# Designing an antibody Fv against a farnesol dehydrogenase-like protein

The target is a farnesol dehydrogenase-like protein from Aculeata: MDQWYGKLSVVTGASSGIGESITTALLKNGVNVVGLARRLENMRELKERMKDAKGTFYPVQCDLSREQDILNAFKIVEKLGGPDILVNNAALLYSGPISDAATNEMKMILDVNVLAVAMCSREAIKSLKERGAQGHIVNINRCCFLR

The starting Fv, numbered sequentially along each chain: VH: QVQLVQSGAEVKKPGSSVKVSCKASGGTLNDYIVGWVRQAPGQGLEWVGSVLVDADLENYARKFQGRVTITADKSSNIAYMELTSLRFEDTAVYYCARSPDPSEYRDPTRLPKGMGVWGQGTTVTVSS VL: QSALTQPPSASGSPGQSVTISCTGTYNDGRDYDADSWYQQHAGKVPKLMIFEVSKRPSGVPDRFSGSKSGNTASLTVSGLQAEDEADYYCSSYTHPILYAVFGGGTKLTVL

Predicted starting complex, target first:
């Protein structure tokens, strides 16, 4: 963790659950965090709670099902000097029989759980290559609920 | 060329608040960082805080945390710094400054470090 | 304690070169490195002289140069002129570039 002190991380799905816990741990250890999530208000509450932490939290509203939101978020991150760490944590979970799932629900799950991970990773890797920097990508894996 | 014009001098009582404006002309604030720096009489430069305007992301010096709010109005091209619970030691000239133009930099995707364009300063005097 | 340390004063005669140092310290778990320099004449607004360690904005004479060795940045003013008499501040932005600090300043006197 000391090698990452003062570095910039991007955490998807930072507003609740595991993402909030990861973000809190990074901030307490002096790692700065850009949080990407849909619920800006939840992230602003987290920023206030963590205002005295060694690291700083930067809330960025981002719908991870939308490519343009992801591209815009990484433009912001690049203006700030680019990401050193990416935590792909955002996920949508579906519980219920697959025979009842609407196609648009399936697409949304794939867009967030698969495509957004790929797009965020692409943007982080592009930035690291352009800067000649080393970085770390962490993927938080979850099971699908199938019936 | 971009120019930054700040609001006029203020005389305030202890415990009150002040809000200083910084309007850009000849250029935009929207793609840049606006920093706020103060200088007490006979003292050095002290960073107060900064904002990345288009993303509304800010950071503050720890001594001002809880008392300062830095914002920007993208449509009017004005940045603001509000300082509350004023004390006598807050008497200073307050400057706004915008980050340098990226065109002086080989990498157009990242903002250069530094404060390239400065406002004229706003004198805030805290006096009973 | 200041994260950037400058000598309080420096001096030189016209035509000489003067170097002002700025040493970053480890503070709050961070290594601070100065990346920019500002000139301030008495009663005037600060002016950016050097950014990104060694880059000069348009309109800054090339007799102003910046360099770095380890955690110490240097501003060198060659061909010293009377108008160079001013206060000089180093500063550092951290990553991400929204948190900054200034050094205490160096008063440059032209003899």
């Amino acid at each position: 963790m000391d090698q990452w002190y003062g570095k910039l991380s991007v955490v998807t799905g930072a507003s609740s659950g595991i993402g909030e816990s990861i973000t809190t741990a990074l901030l307490k250890n002096g790692v700065n965090v850009v949080g990407l999530a849909r619920r800006l208000e939840n992230m602003r509450e987290l920023k206030e709670r963590m205002k005295d932490a060694k690291g700083t939290f930067y809330p960025v509203q981002c719908d991870l099902s939308r490519e343009q939101d992801i591209l815009n978020a990484f433009k912001i991150v690049e203006k700030l000097g680019g990401p050193d760490i990416l935590v792909n944590n955002a996920a949508l979970l579906y519980s219920g029989p697959i025979s009842d799932a609407a196609t648009n629900e399936m697409k949304m799950i794939l867009d967030v759980n698969v495509l957004a991970v790929a797009m965020c990773s692409r943007e982080a890797i592009k930035s690291l290559k352009e800067r000649g920097a080393q970085g770390h990508i962490v993927n938080i894996n979850r099971c699908c609920f199938l019936r | 060329q971009v120019q930054l014009v700040q609001s006029g001098a203020e005389v305030k009582k202890p415990g009150s608040s002040v809000k200083v404006s910084c309007k850009a002309s000849g250029g935009t604030l929207n793609d840049y960082i606006v920093g706020w720096v103060r200088q007490a009489p006979g003292q050095g430069l002290e960073w107060v805080g900064s904002v990345l305007v288009d993303a509304d992301l800010e950071n503050y010096a720890r001594k001002f945390q809880g008392r300062v709010t830095i914002t920007a109005d993208k449509s009017s091209n004005i940045a603001y710094m509000e300082l509350t619970s004023l004390r006598f030691e807050d008497t200073a000239v307050y400057y706004c400054a915008r980050s340098p133009d990226p065109s002086e930099y080989r990498d157009p995707t990242r903002l250069p470090k530094g404060m390239g364009v400065w406002g004229q300063g706003t004198t805030v005097t805290v006096s009973s | 304690q200041s994260a950037l340390t400058q000598p309080p004063s420096a001096s030189g005669s016209p035509g000489q070169s003067v170097t002002i140092s700025c040493t970053g310290t480890y503070n709050d778990g961070r290594d601070y490195d100065a990346d920019s320099w500002y000139q301030q004449h008495a009663g005037k607004v600060p002016k950016l002289m050097i950014f990104e360690v060694s880059k000069r904005p348009s309109g800054v004479p090339d007799r102003f140069s910046g360099s770095k060795s380890g955690n110490t940045a240097s501003l060198t003013v060659s061909g010293l002129q009377a108008e160079d008499e001013a206060d000089y501040y180093c500063s550092s932005y951290t990553h991400p570039i929204l948190y900054a600090v200034f050094g205490g300043g160096t008063k440059l006197t032209v003899l």

Every structure and binding effect described here is computed, not measured.

## The light-chain loops and CDR-H2

The first candidate swaps heavy T to L at position 109, plus light D to V at 28, R to Y at 30 and I to E at 97. It ranks worse than the starting design. Both CDR-L1 positions, 28 and 30, lose hold of target Y5, while heavy 109 still only grazes the target. In CDR-L3, E97 loses a backbone hydrogen bond to target L80 and sets a charge against that leucine, probably a poor match.

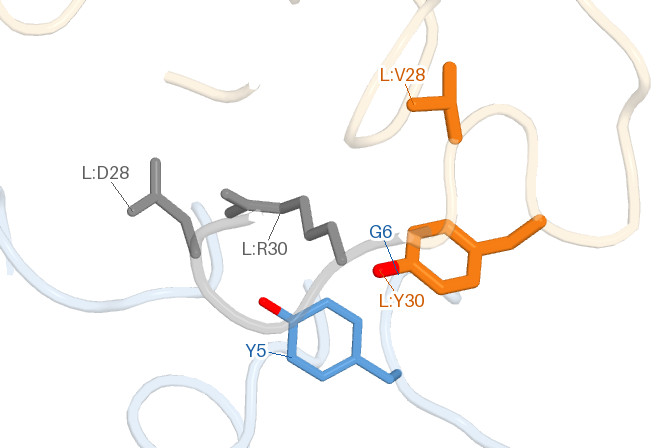
Light R to Y at 30 and D to V at 28 near target Y5 and G6, with the old binder overlaid on the new pose (old side chains gray, new orange, target blue). Each close-up shows one of several predicted models, with close polar atoms joined by dashes; only those that persist from model to model count as bonds in the text.

Again from the start, heavy L to A at position 52 is paired with light G to I at 29. The predicted effect is strongly negative, and no reliable pose emerges. Heavy L52, in CDR-H2, normally rests against target L80, whereas light G29 hardly reaches target Y5. Shortening the leucine may remove useful hydrophobic contact.

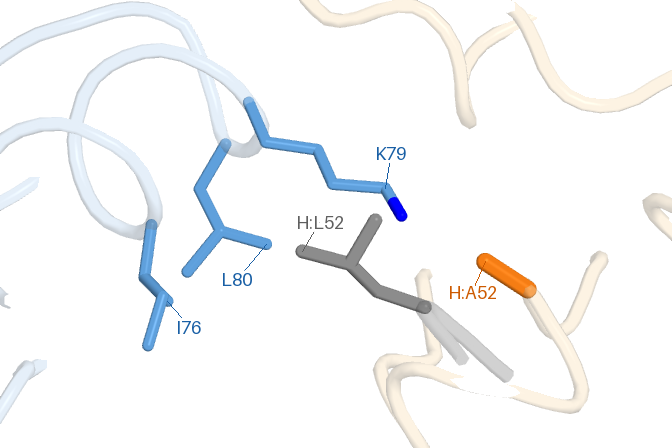
Heavy L to A at 52 beside target I76, K79 and L80.

Next come heavy D to T at position 31 and L to G at 52, with light P to L at 96 and L to A at 98. This is a far poorer predicted binder, with no dependable placement. The swaps remove the CDR-H1 salt bridge to target K79 and alter three side chains touching target L80, so no single cause can be identified.

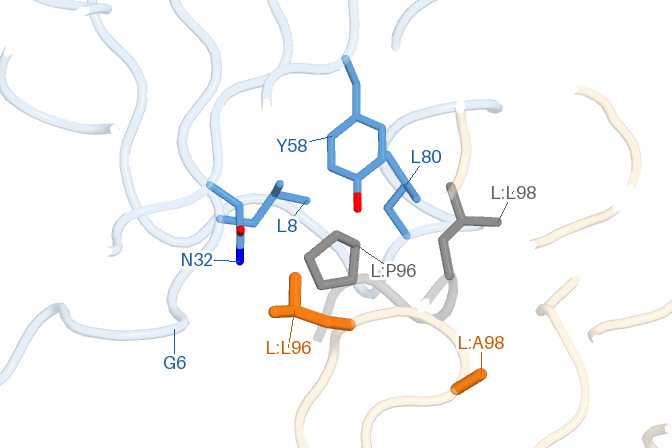
Light P to L at 96 and L to A at 98 near target L8, N32, Y58 and L80.

A CDR-H2 candidate changes heavy L to P at position 57 and N to Q at 59. It underperforms badly in silico, and its pose is uncertain. Heavy L57 ordinarily lies along target strand residues Y58, P59 and V60, while heavy N59 hydrogen-bonds to target T56 and Y58. Proline restricts the backbone and glutamine lengthens the amide's reach; either could spoil that fit.

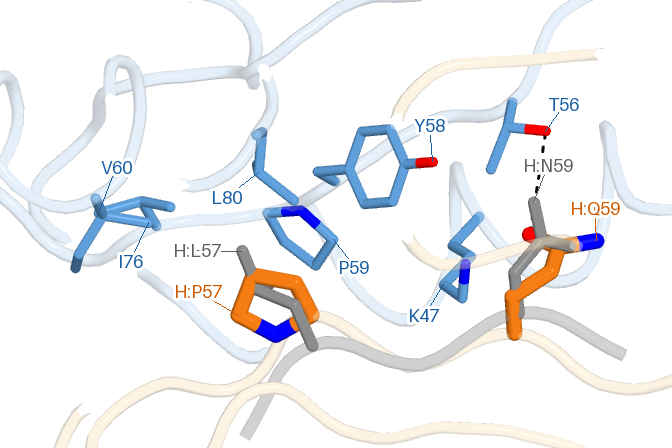
Heavy L to P at 57 and N to Q at 59 beside target T56, Y58, P59 and V60.

## CDR-H3 and the target helices

Heavy R to N at position 110 and L to G at 111 accompany light D to V at 28 and G to I at 29. The candidate ranks worse. In CDR-H3, R110 had touched target E78, G81 and R131, and L111 had leaned on target K79; neither shorter replacement keeps a steady contact. Light 28 also releases target Y5. A new salt bridge from light D31 to target K7 apparently cannot compensate.

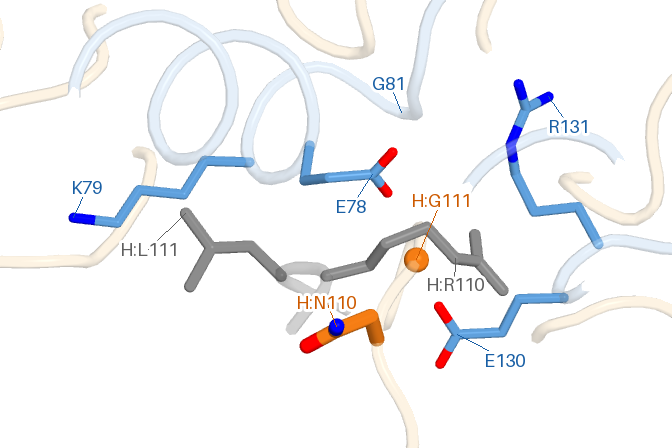
Heavy R to N at 110 and L to G at 111 near target E78, K79, G81 and R131.

With heavy D to T at position 107 and T to I at 109, the predicted effect is negative. Heavy D107 no longer crowds the like charges of target E78 and E130, I109 settles against target E78, and heavy R110 pairs with target E130. These look helpful, though heavy R110 also nears the positive target R131. The contacts do not clearly explain the result.

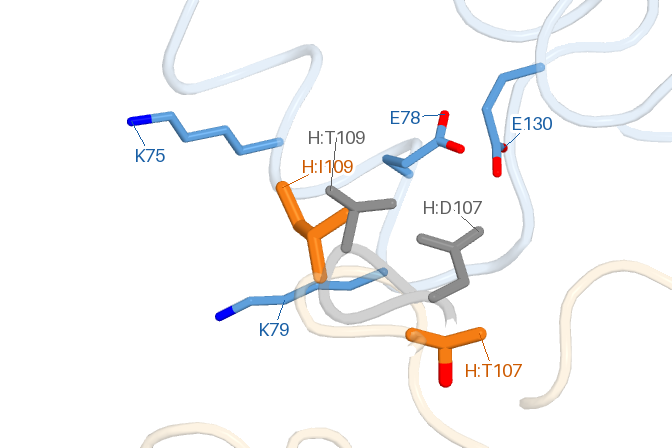
Heavy T to I at 109 and D to T at 107 near target K75, E78, K79 and E130.

The next candidate combines heavy Y to R at position 105 and T to D at 109 with light I to P at 97 and A to W at 100. It outperforms the start in silico and becomes the best design so far, passing on all four swaps.

Light I97 touched only target L80. P97 also reaches target L8, N32 and Y58, and its backbone hydrogen bond moves from L80 to Y58; a rigid, nonpolar ring plausibly suits this largely hydrophobic patch. Heavy D109 now lies against target K75 and E78. Heavy R105 and light W100 make no steady contact, but no swap can be credited alone.

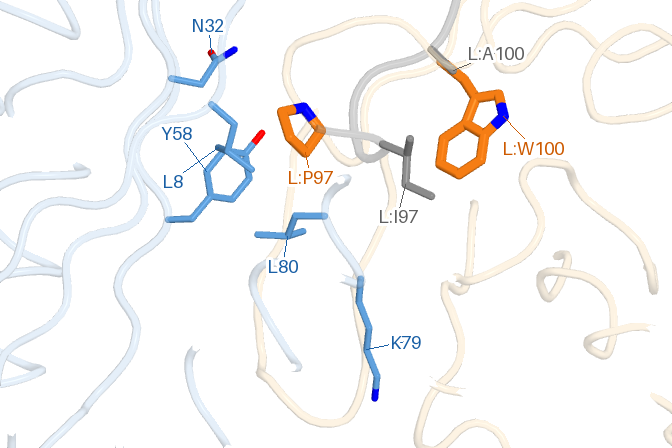
Light I to P at 97 and A to W at 100 near target L8, N32, Y58 and L80.

## Around target Y58, K79 and L80

On this new background, the swaps are heavy D to S at position 31, L to G at 57 and D to N at 109, plus light P to A at 96. The candidate ranks much worse. Heavy S31 trades the salt bridge with target K79 for a hydrogen bond, and heavy G57 all but leaves the target strand. Heavy N109 loosens from target K75 and E78, and light A96 gives up the proline's contact with target T56. These losses probably add up.

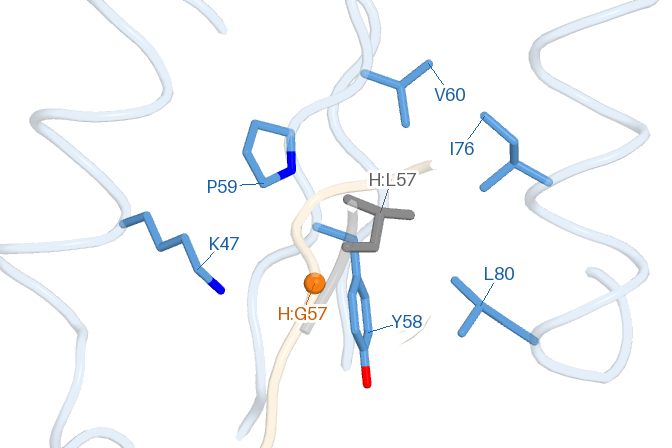
Heavy L to G at 57 beside target Y58, P59 and V60.

Swapping heavy L to G at position 111 and light L to F at 98 gives a much poorer predicted binder that cannot be placed reliably. The two leucines had covered target K79 and L80, respectively. Glycine may leave a gap, and phenylalanine may be too bulky.

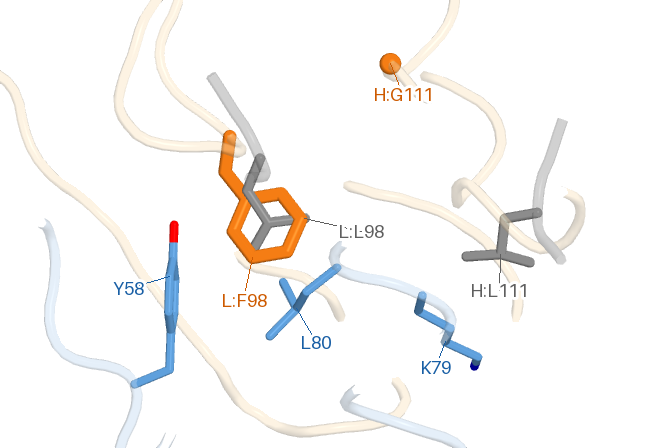
Light L to F at 98 and heavy L to G at 111 near target Y58, K79 and L80.

Another candidate takes heavy L to F at position 57 and L to I at 111. Its predicted effect is sharply negative. Yet heavy F57 keeps the strand contacts and adds target L80, and heavy I111 still touches target K79. Elsewhere, heavy N59 loses its hydrogen bond to target Y58 and light P97 leaves target L8. Shape may therefore matter as well as hydrophobicity.

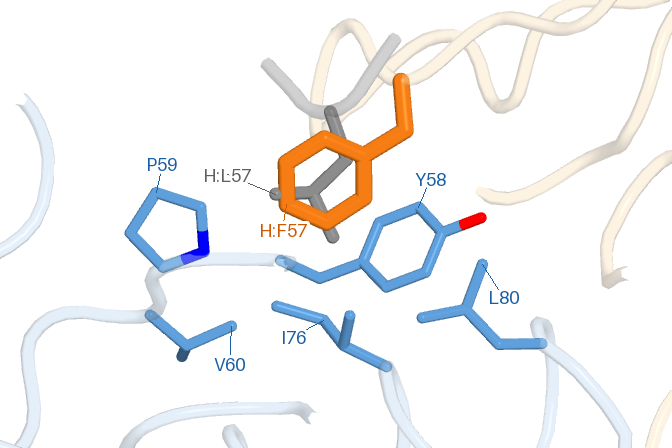
Heavy L to F at 57 beside target Y58, P59, V60 and L80.

Heavy E to Y at position 58, in CDR-H2, comes with D to Q at 109. This candidate ranks about the same and is not carried forward. The tyrosine rests on target K47, which the glutamate only brushed, and heavy D56 gains a salt bridge to target R44. Heavy Q109, however, withdraws from target K75 and E78. Gains and losses may cancel, and aspartate at 109 seems dispensable.

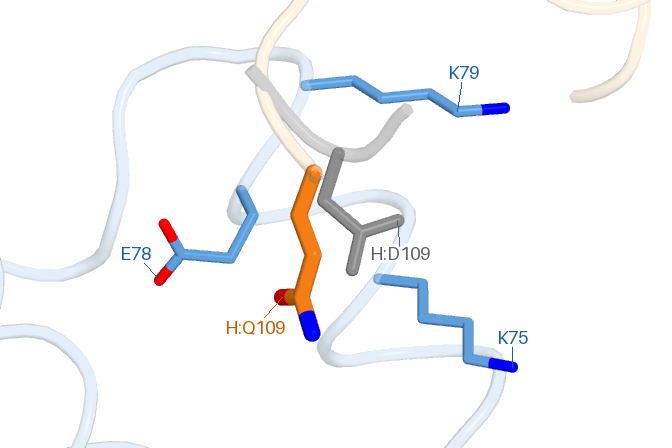
Heavy D to Q at 109 near target K75, E78 and K79.

In CDR-L3, light H to K at position 95 joins P to K at 97. The pair underperforms in silico. Light 95 touches target G6 either way. Light K97 keeps the backbone bond to target Y58 but loses target N32 and L80. As with the earlier glutamate, a flexible, charged side chain seems ill suited here.

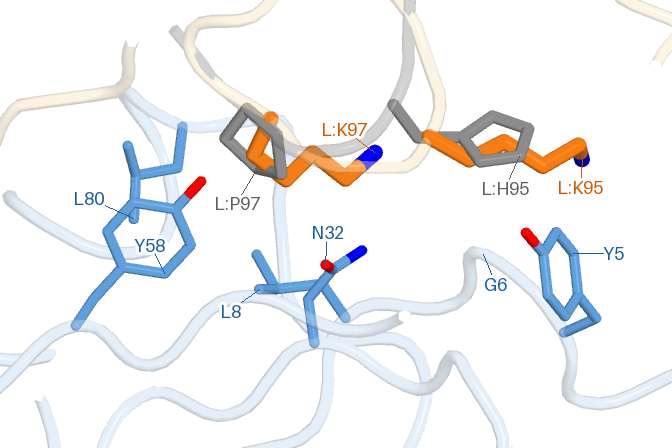
Light P to K at 97 and H to K at 95 near target G6, N32, Y58 and L80.

## CDR-H3 and the surrounding loops

Two CDR-H3 swaps follow, heavy E to G at position 104 and D to N at 107. The candidate is a better predicted binder, and both swaps enter the best design so far. Neither position touches the target steadily just before or after the change.

Elsewhere, heavy D101 takes over from heavy D31 and L111 at target K79, heavy N59 packs against target T56, and heavy framework residue Q65 meets target K51. Removing two negative charges may ease the loop's approach to target E78 and E130. However, the earlier candidate with threonine at 107 ranked worse, so neutralizing that position is no guarantee.

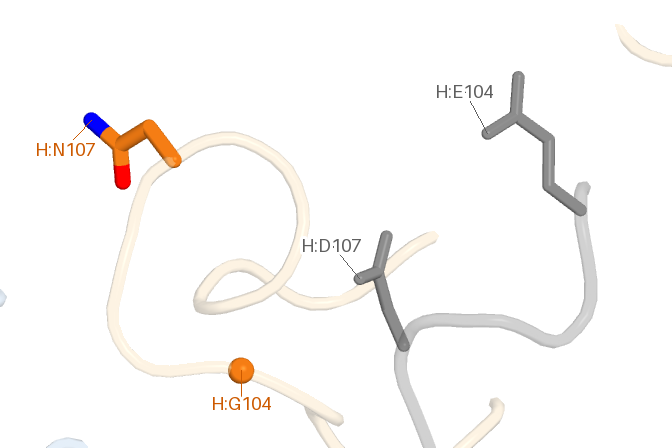
Heavy D to N at 107 and E to G at 104, with the old binder overlaid on the new pose and no target residue close enough to draw.

The next swaps are heavy L to Q at position 52, P to W at 102 and R to K at 106, with light R to H at 30. The candidate ranks far worse and has no trustworthy pose. Heavy L52 and P102 had both pressed against target K79, while the other two positions made little or no contact. A polar amide and a large ring may fit poorly around the lysine's hydrocarbon stem.

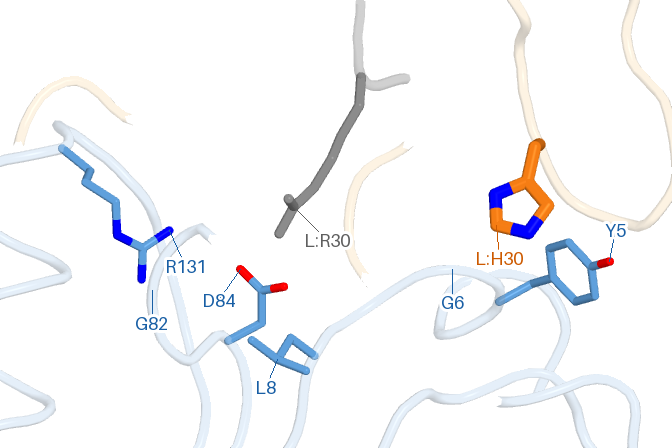
Light R to H at 30 near target Y5 and G6, with the variant overlaid on the earlier design's pose.

For light T to G at position 94 and Y to R at 99, the predicted effect is roughly neutral, so neither is kept. Both CDR-L3 positions remain without steady contact, but the pose shifts. Heavy D31 replaces heavy D101 at target K79, and heavy N107 hydrogen-bonds to target E130 while the contact with target K51 lapses. The two arrangements appear comparable.

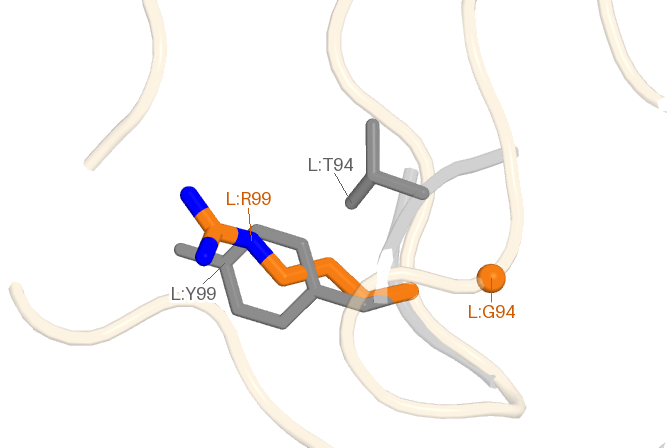
Light T to G at 94 and Y to R at 99, with no target residue close enough to draw.

Heavy L to R at position 52 is combined with light R to I at 30, P to Q at 96 and L to Y at 98. This candidate greatly underperforms in silico. It adopts a different pose, with heavy R52 leaving target K79 for G81, near the like-charged target R131. Light I30 finds target I76, but light Q96 loses target T56, and light Y98 abandons target Y58 and L80. Polar replacements may have undone the nonpolar fit.

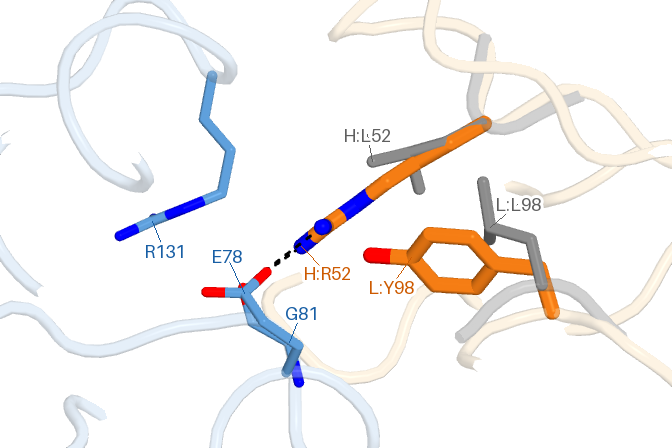
Heavy L to R at 52 and light L to Y at 98 near target E78, G81 and R131, with the old binder overlaid on the new pose.

Another candidate swaps heavy L to M at position 52, A to R at 55 and R to W at 105, plus light D to E at 28. The predicted effect is strongly negative, with no credible pose. In the best design so far, heavy R105 now forms salt bridges with target E78 and E130, which tryptophan cannot do. Arginine may also crowd the spot where heavy A55 meets target I76. Heavy 52 borders target K79 and light 28 only skims target Y5; their shares are unknown.

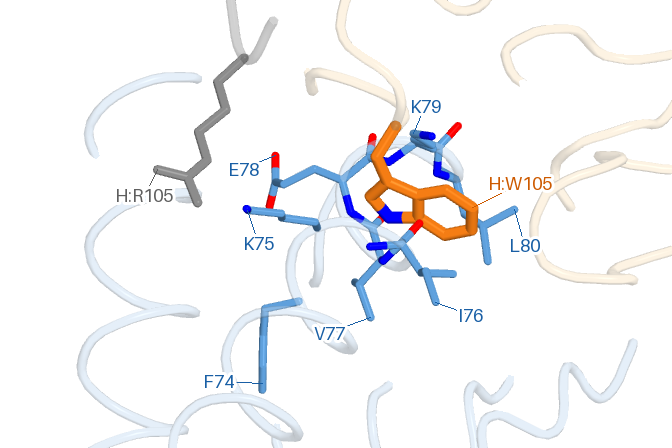
Heavy R to W at 105 near target K75, E78 and K79, with the variant overlaid on the earlier design's pose.

## The whole interface

The best design overall ranks far better than the start and has a confidently predicted interface. It carries heavy G104, R105, N107 and D109 with light P97 and W100.

Its sequence is: VH: QVQLVQSGAEVKKPGSSVKVSCKASGGTLNDYIVGWVRQAPGQGLEWVGSVLVDADLENYARKFQGRVTITADKSSNIAYMELTSLRFEDTAVYYCARSPDPSGRRNPDRLPKGMGVWGQGTTVTVSS VL: QSALTQPPSASGSPGQSVTISCTGTYNDGRDYDADSWYQQHAGKVPKLMIFEVSKRPSGVPDRFSGSKSGNTASLTVSGLQAEDEADYYCSSYTHPPLYWVFGGGTKLTVL

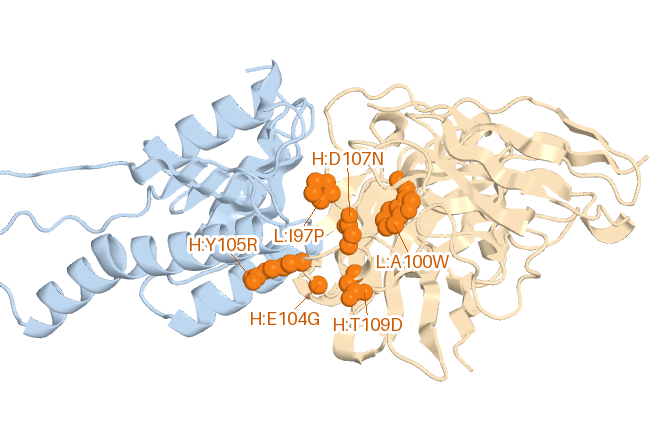
The final complex, with the target pale blue, the binder pale orange and side chains that differ from the start as orange spheres.

The predictions favor well-fitted nonpolar side chains over the target's strands and neighboring helix. Heavy L57 covers target Y58 to V60, heavy A55 meets target I76, and light P97 and L98 share target Y58 and L80. Light P96 and the amide of heavy N59 engage target T56.

They also favor complementary charges. Target K79 takes the acidic heavy D54 and D101, with heavy L52 and P102 packed alongside. Target R44 pairs with heavy D56, and target E78 and E130 with the basic heavy R105.

The predictions argue against charge at light 97, and against replacing heavy L52, L57 or L111, or light P96 or L98. Every candidate that did so ranked worse, although each carried other swaps too, so these preferences remain inferences.